# Fitting a nanobody to the edge of a leucine-rich repeat

How does one small binder cover acidic loops, an exposed tyrosine and the side of a helix all at once? Charged groups give up water reluctantly unless offered a partner, while nonpolar surfaces need a close fit. That was the problem posed by this site on a leucine-rich repeat domain-containing protein from Triparma strigata. All structures and outcomes here were computed, and none was measured in an experiment.

The target sequence: MSSGPPPISSSLKDIKFPKSLTKIGDFSFRQCSSLEQVDLLHTNVEELGDNAFDSCTSFREMKVPDSLQAFGSYVFIDCYELVPSDIDISGYHDTTSEVVTYLRSIQ

The starting nanobody: EVQLVESGGGLVQTGDSLRLSCAASGSVLDDNDVAWFRQAPGKQRELVARVFRNGVTKYADFAKVRFTISRDTAKQTVYLQMSSLRPEDTAVYYCAVLGRFTIYWGQGTQVTVSS

Predicted structure:
């Protein structure tokens, strides 16, 4: 039984993010089991919060913005369909950065 | 300041076991996920195993049968128990603390597995 914030919606497949967004908050998409892709390329997101995509069991593609620099814990825990090659870093400026090292370490 | 010191590497034979230790400064393991990475010459640094703050563990595919990560928060020490070692496991092994804004690295310990 989950003790965290309620999920936004289990039927949600796709979300449009405002350009002004700077953080995906803690638990924001926990258990969004229909969410398939997240495109943050157009945003100013700097941080993915704790458990932000926890148990997004259909999640299989992510595009990261150049601004990304920080990660909470458990960000991609139980994202069974997401592997490092599914995270599109083509817009990211520094492929040798610790951000890229982190993204390559997801399970 | 985060300080991480790895130990326990060395030269071993194919099939041997080896236990790596990582001593962490202060109480850093109480609040952070911790991991072992490895880097072979000419290759990118890659995850071996990760232990989350709540004790959940995750492993790279090559490690999930043969390696075990554990931690002792009272001693502020992280371990990597490696068994059935193979020449392809030859690498520098790094302890890491996965901070919110950066990864803190130890200096690494060499593991060499001879055939």
């Amino acid at each position: 039984m989950s003790s965290g914030p309620p999920p936004i919606s289990s039927s949600l497949k796709d979300i449009k993010f405002p350009k002004s967004l700077t953080k995906i908050g803690d638990f924001s998409f926990r258990q969004c089991s229909s969410l398939e892709q997240v495109d943050l390329l157009h945003t100013n997101v700097e941080e993915l919060g704790d458990n932000a995509f926890d148990s997004c069991t259909s999640f299989r593609e992510m595009k990261v913005p150049d601004s990304l620099q920080a990660f909470g814990s458990y960000v991609f825990i139980d994202c069974y369909e997401l592997v490092p090659s599914d995270i599109d870093i083509s817009g990211y400026h520094d492929t040798t950065s610790e951000v890229v090292t982190y993204l390559r370490s997801i399970q | 300041e985060v300080q991480l010191v790895e130990s326990g590497g060395g030269l071993v034979q194919t099939g041997d076991s080896l236990r790596l230790s990582c001593a962490a400064s202060g109480s850093v393991l109480d609040d952070n996920d911790v991991a072992w990475f490895r880097q072979a010459p000419g290759k990118q640094r890659e995850l071996v195993a990760r232990v989350f703050r709540n004790g959940v563990t995750k492993y790279a595919d090559f490690a999930k049968v043969r390696f075990t990560i554990s931690r002792d928060t009272a001693k502020q020490t992280v371990y990597l128990q490696m068994s059935s070692l193979r020449p392809e496991d030859t690498a520098v092994y790094y302890c890491a603390v996965l901070g919110r804004f950066t990864i803190y690295w130890g200096q690494g310990t060499q593991v060499t597995v001879s055939s």

Residues are numbered sequentially along each chain, not by an antibody scheme. Every swap was in the binder, and each step was made on the current lead and compared with it.

## The CDR3 tip and the end of CDR2

The first step put lysine in place of Phe101, a CDR3 residue resting on the target's Ala70. The swap was computed to be unfavorable, and the starting design stayed. The variant could not be placed reliably on the target, leaving no contacts to interpret.

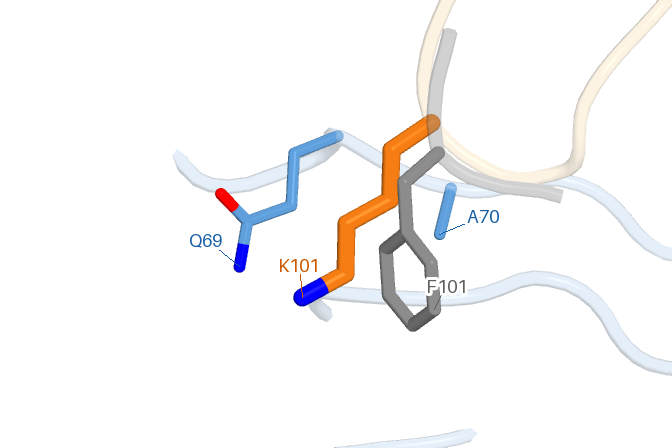
Lysine in place of Phe101 by the target's Gln69 and Ala70, with the old side chain gray, the new one orange and target residues blue. Only one of the repeated predictions is pictured each time, with dashes for its possible hydrogen bonds; only those that persist from model to model count as bonds in the text.

Next came arginine in place of Lys58, which formed a salt bridge from CDR2 to the target's Asp78 and leaned on its Gln107. This was predicted to stabilize the complex and became the current lead. The partners stayed the same, but arginine's broad, flat charged group may meet a carboxylate with better geometry.

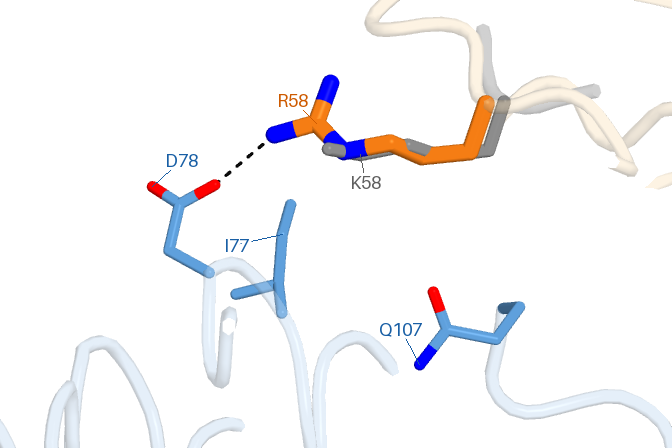
Arginine in place of Lys58, with the target's Ile77, Asp78 and Gln107.

The following step combined lysine in place of Arg53, serine in place of Val56 and lysine in place of Phe101. The old residues had, respectively, paired with the target's Asp50, grazed Ile77 and rested on Ala70. The set was computed to be unfavorable and was dropped. Lys53 traded the salt bridge for a hydrogen bond to the target's Ser73, Ser56 made no lasting contact, and Lys101 only brushed Gln69 and Ala70. The binder's Trp105 also lost its hydrogen bond to the target's Glu98, although Ile103 gained contact with the same helix. The lost charge pair plausibly contributed.

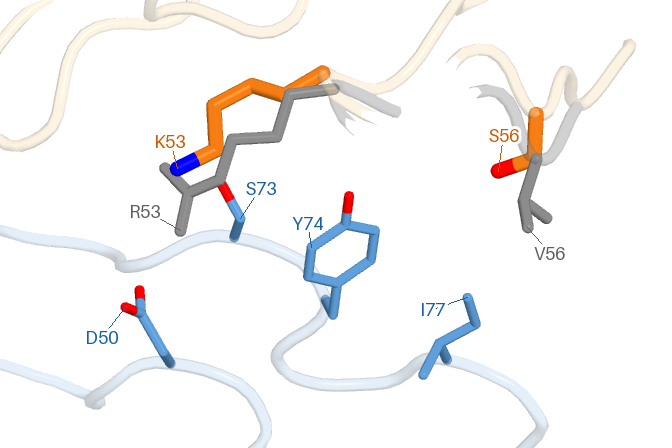
Lysine in place of Arg53 and serine in place of Val56, with the target's Asp50, Ser73, Tyr74 and Ile77.

## Around the target's Tyr74 and Ala70

Tyrosine in place of Phe52, glycine in place of Asn54 and arginine in place of Thr102 arrived together. Phe52 had lain against the target's Tyr74 and Ile77, Asn54 had hydrogen-bonded to Tyr74, and Thr102 to Glu98. The combination was predicted to stabilize the complex, so all three were carried forward. Tyr52 kept the old ring's contacts, while Gly54 and Arg102 gave up their predecessors' hydrogen bonds. However, the binder's Arg53 gained a backbone hydrogen bond to Tyr74, and Val56 settled against that ring. Glycine may have let CDR2 fit more closely, but no swap can be credited alone.

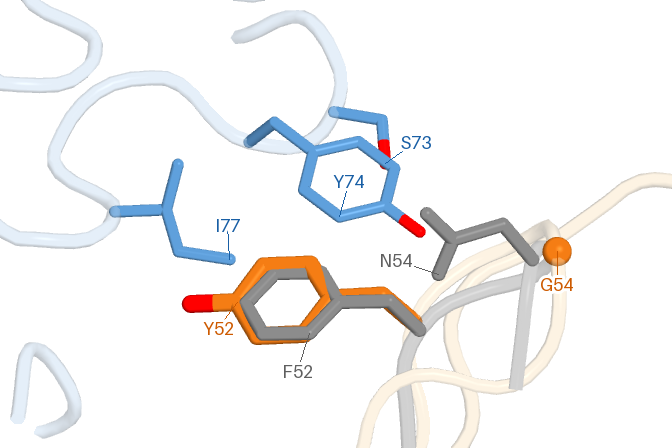
Tyrosine in place of Phe52 and glycine in place of Asn54, with the target's Ser73, Tyr74 and Ile77.

Lysine in place of Phe101, which still sat on the target's Ala70, was then tried on this lead. Predicted stability was essentially unchanged, and phenylalanine stayed. Lysine just skimmed Gln69 and Ala70. Its cost evidently depended on the rest of the binder.

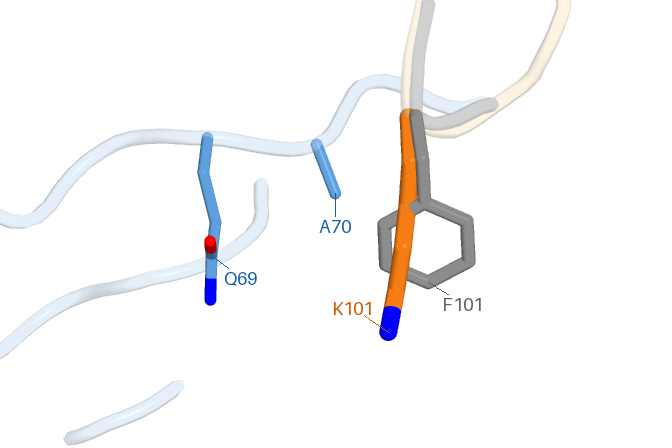
Lysine in place of Phe101, beside the target's Gln69 and Ala70.

The same contact with Ala70 was at stake with tryptophan in place of Phe101. This swap was computed to be favorable and joined the current lead. The larger ring lay across both Gln69 and Ala70 of the target, probably burying more of that loop than phenylalanine or a slender lysine could.

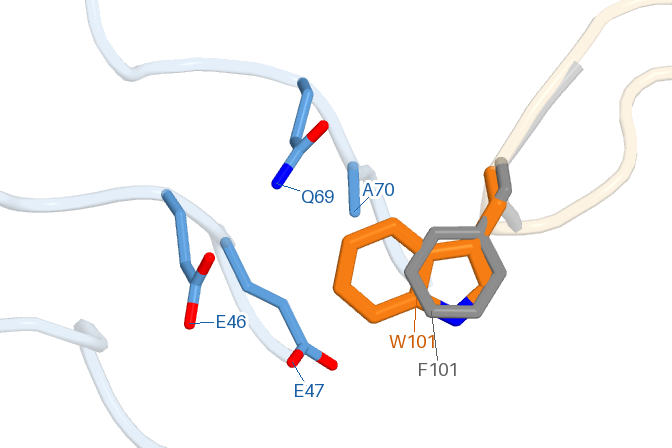
Tryptophan in place of Phe101, with the target's Glu46, Glu47, Gln69 and Ala70.

Back in CDR2, methionine in place of Tyr52 removed the ring that met the target's Tyr74 and Ile77. It was predicted to destabilize the complex and was discarded. Methionine reached the same residues, so the difference may lie in shape, with a rigid ring fitting better than a flexible chain.

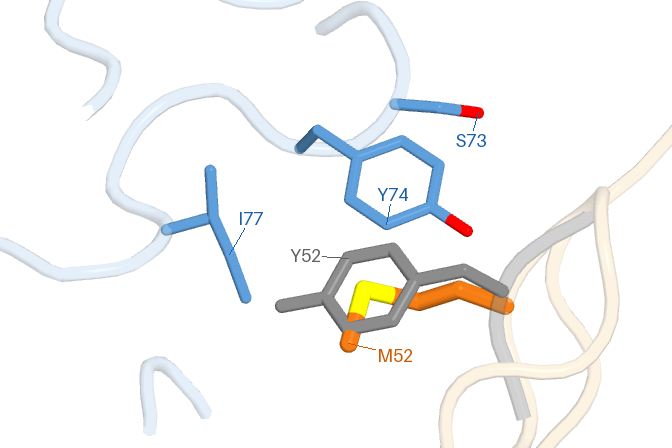
Methionine in place of Tyr52, with the target's Ser73, Tyr74 and Ile77.

## The acidic patch and the base of CDR2

Tryptophan in place of Arg100 altered a CDR3 residue that formed salt bridges with the target's Glu47 and Asp50, sat near its like-charged Lys23, and hydrogen-bonded backbone to backbone with Phe71. The result was computed to be unfavorable, so arginine remained. Tryptophan kept the backbone bond and covered the target's Gly49, Asp50, Phe71 and Gly72. That packing apparently could not repay the lost salt bridges.

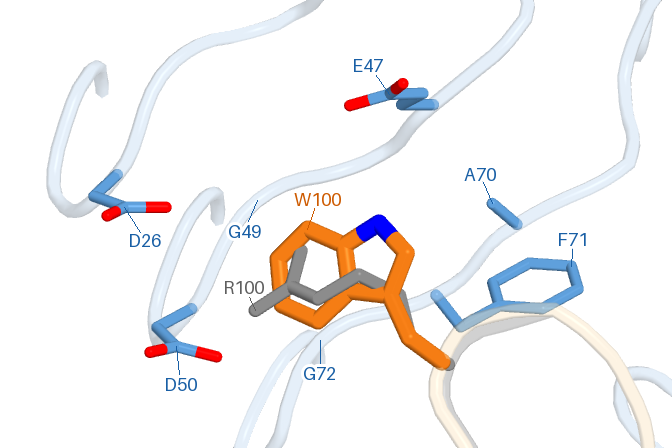
Tryptophan in place of Arg100, with target residues including Glu47, Gly49, Asp50, Phe71 and Gly72.

Another step brought histidine in place of Asp33, isoleucine in place of Arg50 and methionine in place of Tyr52. Asp33, in CDR1, had hydrogen-bonded to the target's Ser73, Arg50 had grazed its helix at Tyr102 and Ser105, and Tyr52 had met Tyr74 and Ile77. The trio was predicted to destabilize the complex severely and was rejected. No dependable binding arrangement emerged. Methionine alone had cost less, suggesting that the other swaps added to the damage.

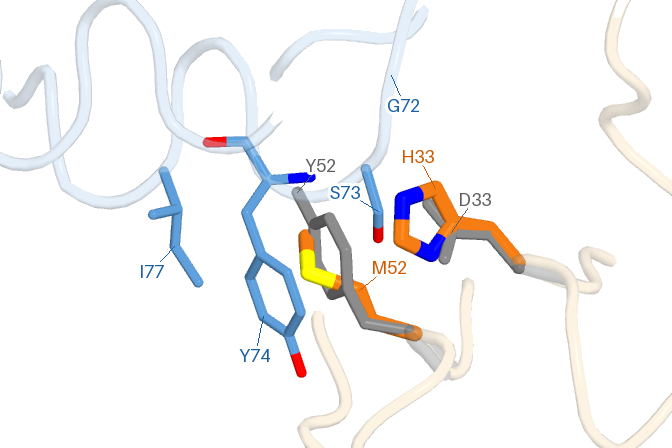
Methionine in place of Tyr52 and histidine in place of Asp33, overlaid on the earlier design's pose near the target's Gly72, Ser73, Tyr74 and Ile77.

Then came valine in place of Arg50, tryptophan in place of Arg53 and valine in place of Gly99. Arg50 had lightly touched the target's helix and Gly99 its Phe71, while Arg53 had held Asp50 and Tyr74. Computed to be strongly unfavorable, this set was also left behind. Its position on the target was uncertain. Tryptophan cannot supply a salt bridge and valine might crowd the glycine's space, but these effects could not be separated.

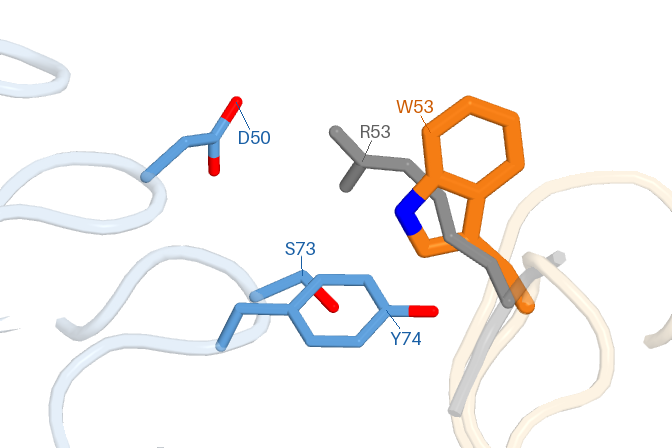
Tryptophan in place of Arg53, overlaid on the earlier design's pose with the target's Asp50, Ser73 and Tyr74.

On its own, valine in place of Arg50 shortened a side chain that only just reached the target's Tyr102 and Ser105. The swap was predicted to destabilize the complex, though less than the preceding trio, and was not kept. Valine had no persistent target contact. Losing so faint a touch hardly explains the result.

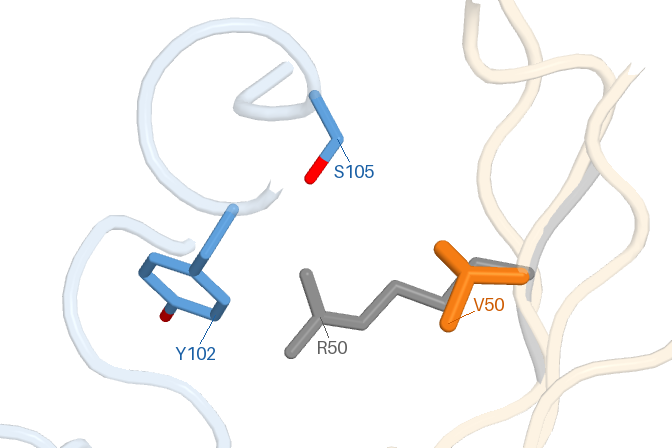
Valine in place of Arg50, with the target's Tyr102 and Ser105.

## Along CDR2 and across to CDR3

Glutamine in place of Tyr52, lysine in place of Arg53 and proline in place of Val56 changed a group that all contacted the target's Tyr74, with Tyr52 also reaching Ile77 and Arg53 pairing with Asp50. Together they were computed to be highly unfavorable, and the lead stood. Gln52 lost Ile77, Lys53 kept the backbone bond but not the salt bridge, and Pro56 scarcely met Tyr74. Elsewhere, the binder's Asp33 let go of Ser73, and Arg58 of Ile77 and Asp78. The whole loop had probably shifted.

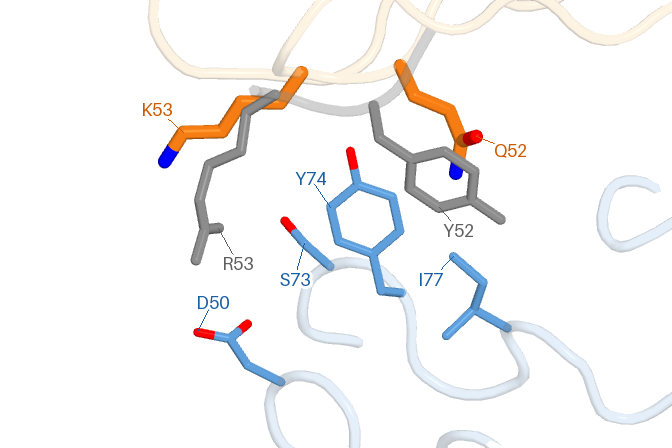
Lysine in place of Arg53 and glutamine in place of Tyr52, with the target's Asp50, Ser73, Tyr74 and Ile77.

Both loops changed with tryptophan in place of Val56, asparagine in place of Trp101 and tyrosine in place of Arg102. The old residues had, in turn, pressed on the target's Tyr74, covered Gln69 and Ala70, and brushed Glu98. The swaps were predicted to destabilize the complex sharply, and none was retained. The model found no trustworthy fit. Crowding at Tyr74 and loss of the ring over Ala70 are both possible causes.

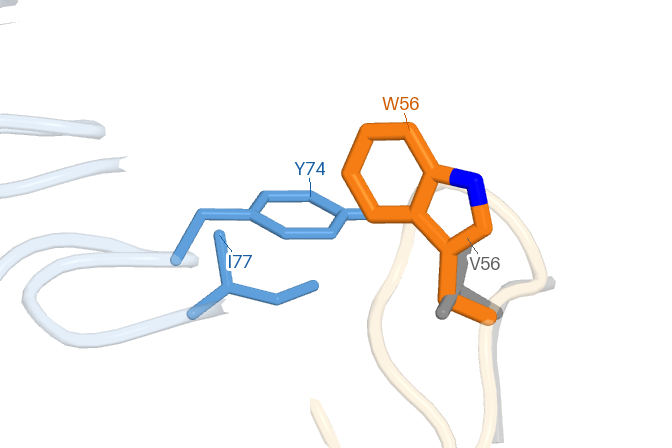
Tryptophan in place of Val56, overlaid on the earlier design's pose with the target's Tyr74 and Ile77.

Serine in place of Arg50 revisited the light contact with the target's Tyr102 and Ser105. This lone swap was computed to be very unfavorable and was set aside. The binder no longer had a well-defined placement. Since valine had also hurt, arginine may support the binder's own loops or supply useful charge near an acidic surface, though its direct contacts do not establish either.

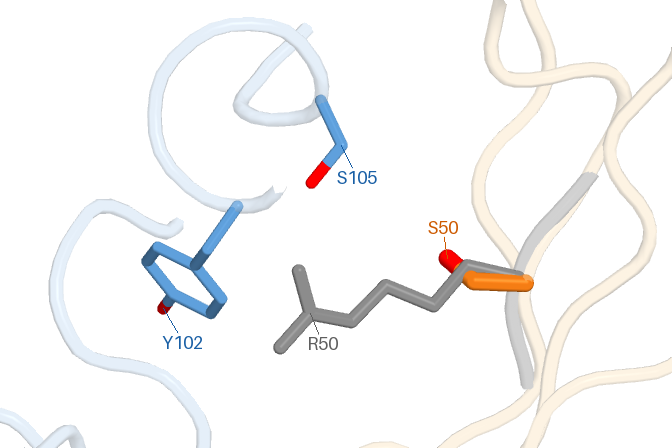
Serine in place of Arg50, overlaid on the earlier design's pose with the target's Tyr102 and Ser105.

Phenylalanine in place of Arg50 was joined by leucine in place of Tyr52 and tyrosine in place of Arg102. The arginines had grazed the target's helix, and Tyr52 had rested on Tyr74 and Ile77. A large destabilization was predicted, leaving the lead as it was. The binding geometry was unresolved, but the result agreed with earlier losses on replacing Arg50 or Tyr52.

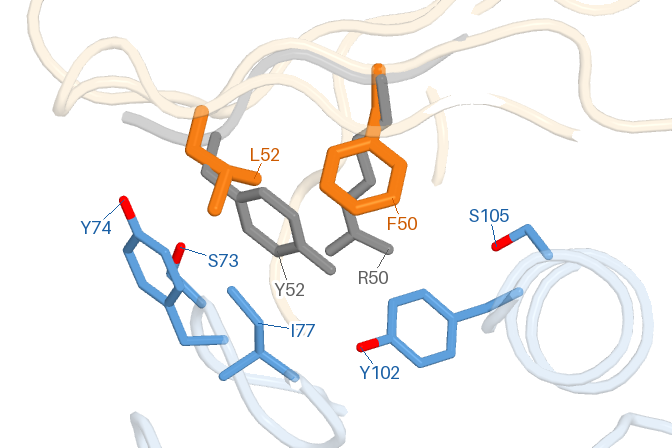
Phenylalanine in place of Arg50 and leucine in place of Tyr52, overlaid on the earlier design's pose with the target's Ser73, Tyr74, Ile77, Tyr102 and Ser105.

Lysine in place of Gly55 added a side chain where CDR2 just skirted the target's Tyr74. It was computed to be roughly neutral, so glycine stayed. Lysine touched Tyr74 just as lightly and probably faced solvent, while the binder's Leu47 gained contact with the target's Gln107.

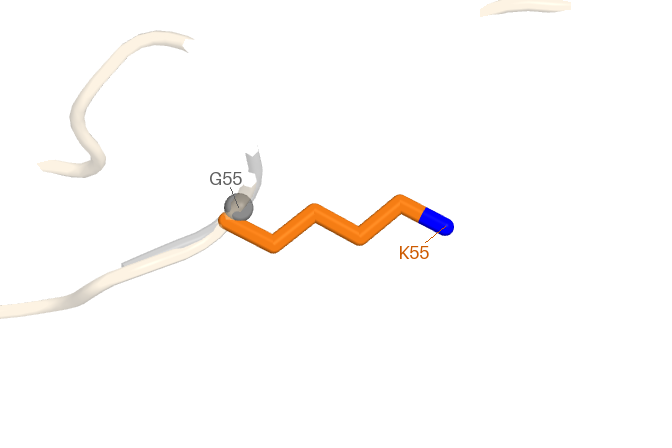
Lysine in place of Gly55, with no target residue near enough to be drawn.

## What this surface asks of a binder

The best design differed from the start by Tyr52, Gly54, Arg58, Trp101 and Arg102. It was predicted to form a much more stable complex, with a confidently modelled interface.

Its sequence: EVQLVESGGGLVQTGDSLRLSCAASGSVLDDNDVAWFRQAPGKQRELVARVYRGGVTRYADFAKVRFTISRDTAKQTVYLQMSSLRPEDTAVYYCAVLGRWRIYWGQGTQVTVSS

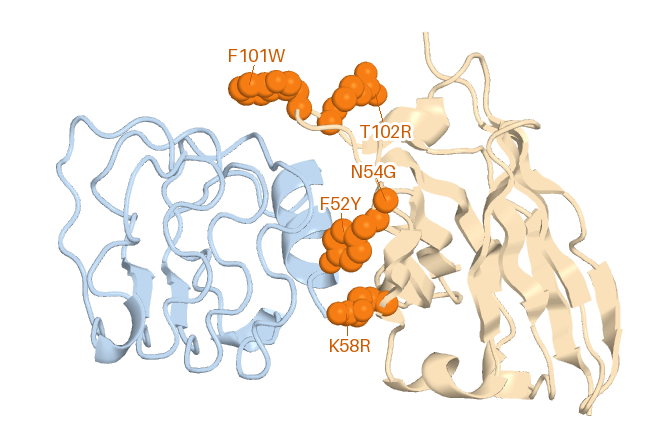
The whole final complex, with the target pale blue, the binder pale orange and side chains that differ from the start as orange spheres.

The predictions favored arginines facing the target's acids: Arg100 at Glu47 and Asp50, Arg53 at Asp50, and Arg58 at Asp78. They also favored aromatic rings, with Tyr52 against the target's Tyr74 and Ile77 and Trp101 over its Gln69 and Ala70. The binder's Val56 helped cover Tyr74 and its Asp33 hydrogen-bonded to Ser73, while its Phe37, Leu47, Ile103 and Trp105 gave the helix a nonpolar partner, although none of these was tested alone.

By the same predictions, a design should avoid trading salt bridges for bulk, putting a nonaromatic side chain at binder position 52, or replacing the binder's Arg50, which mattered far more than its slight contacts suggested.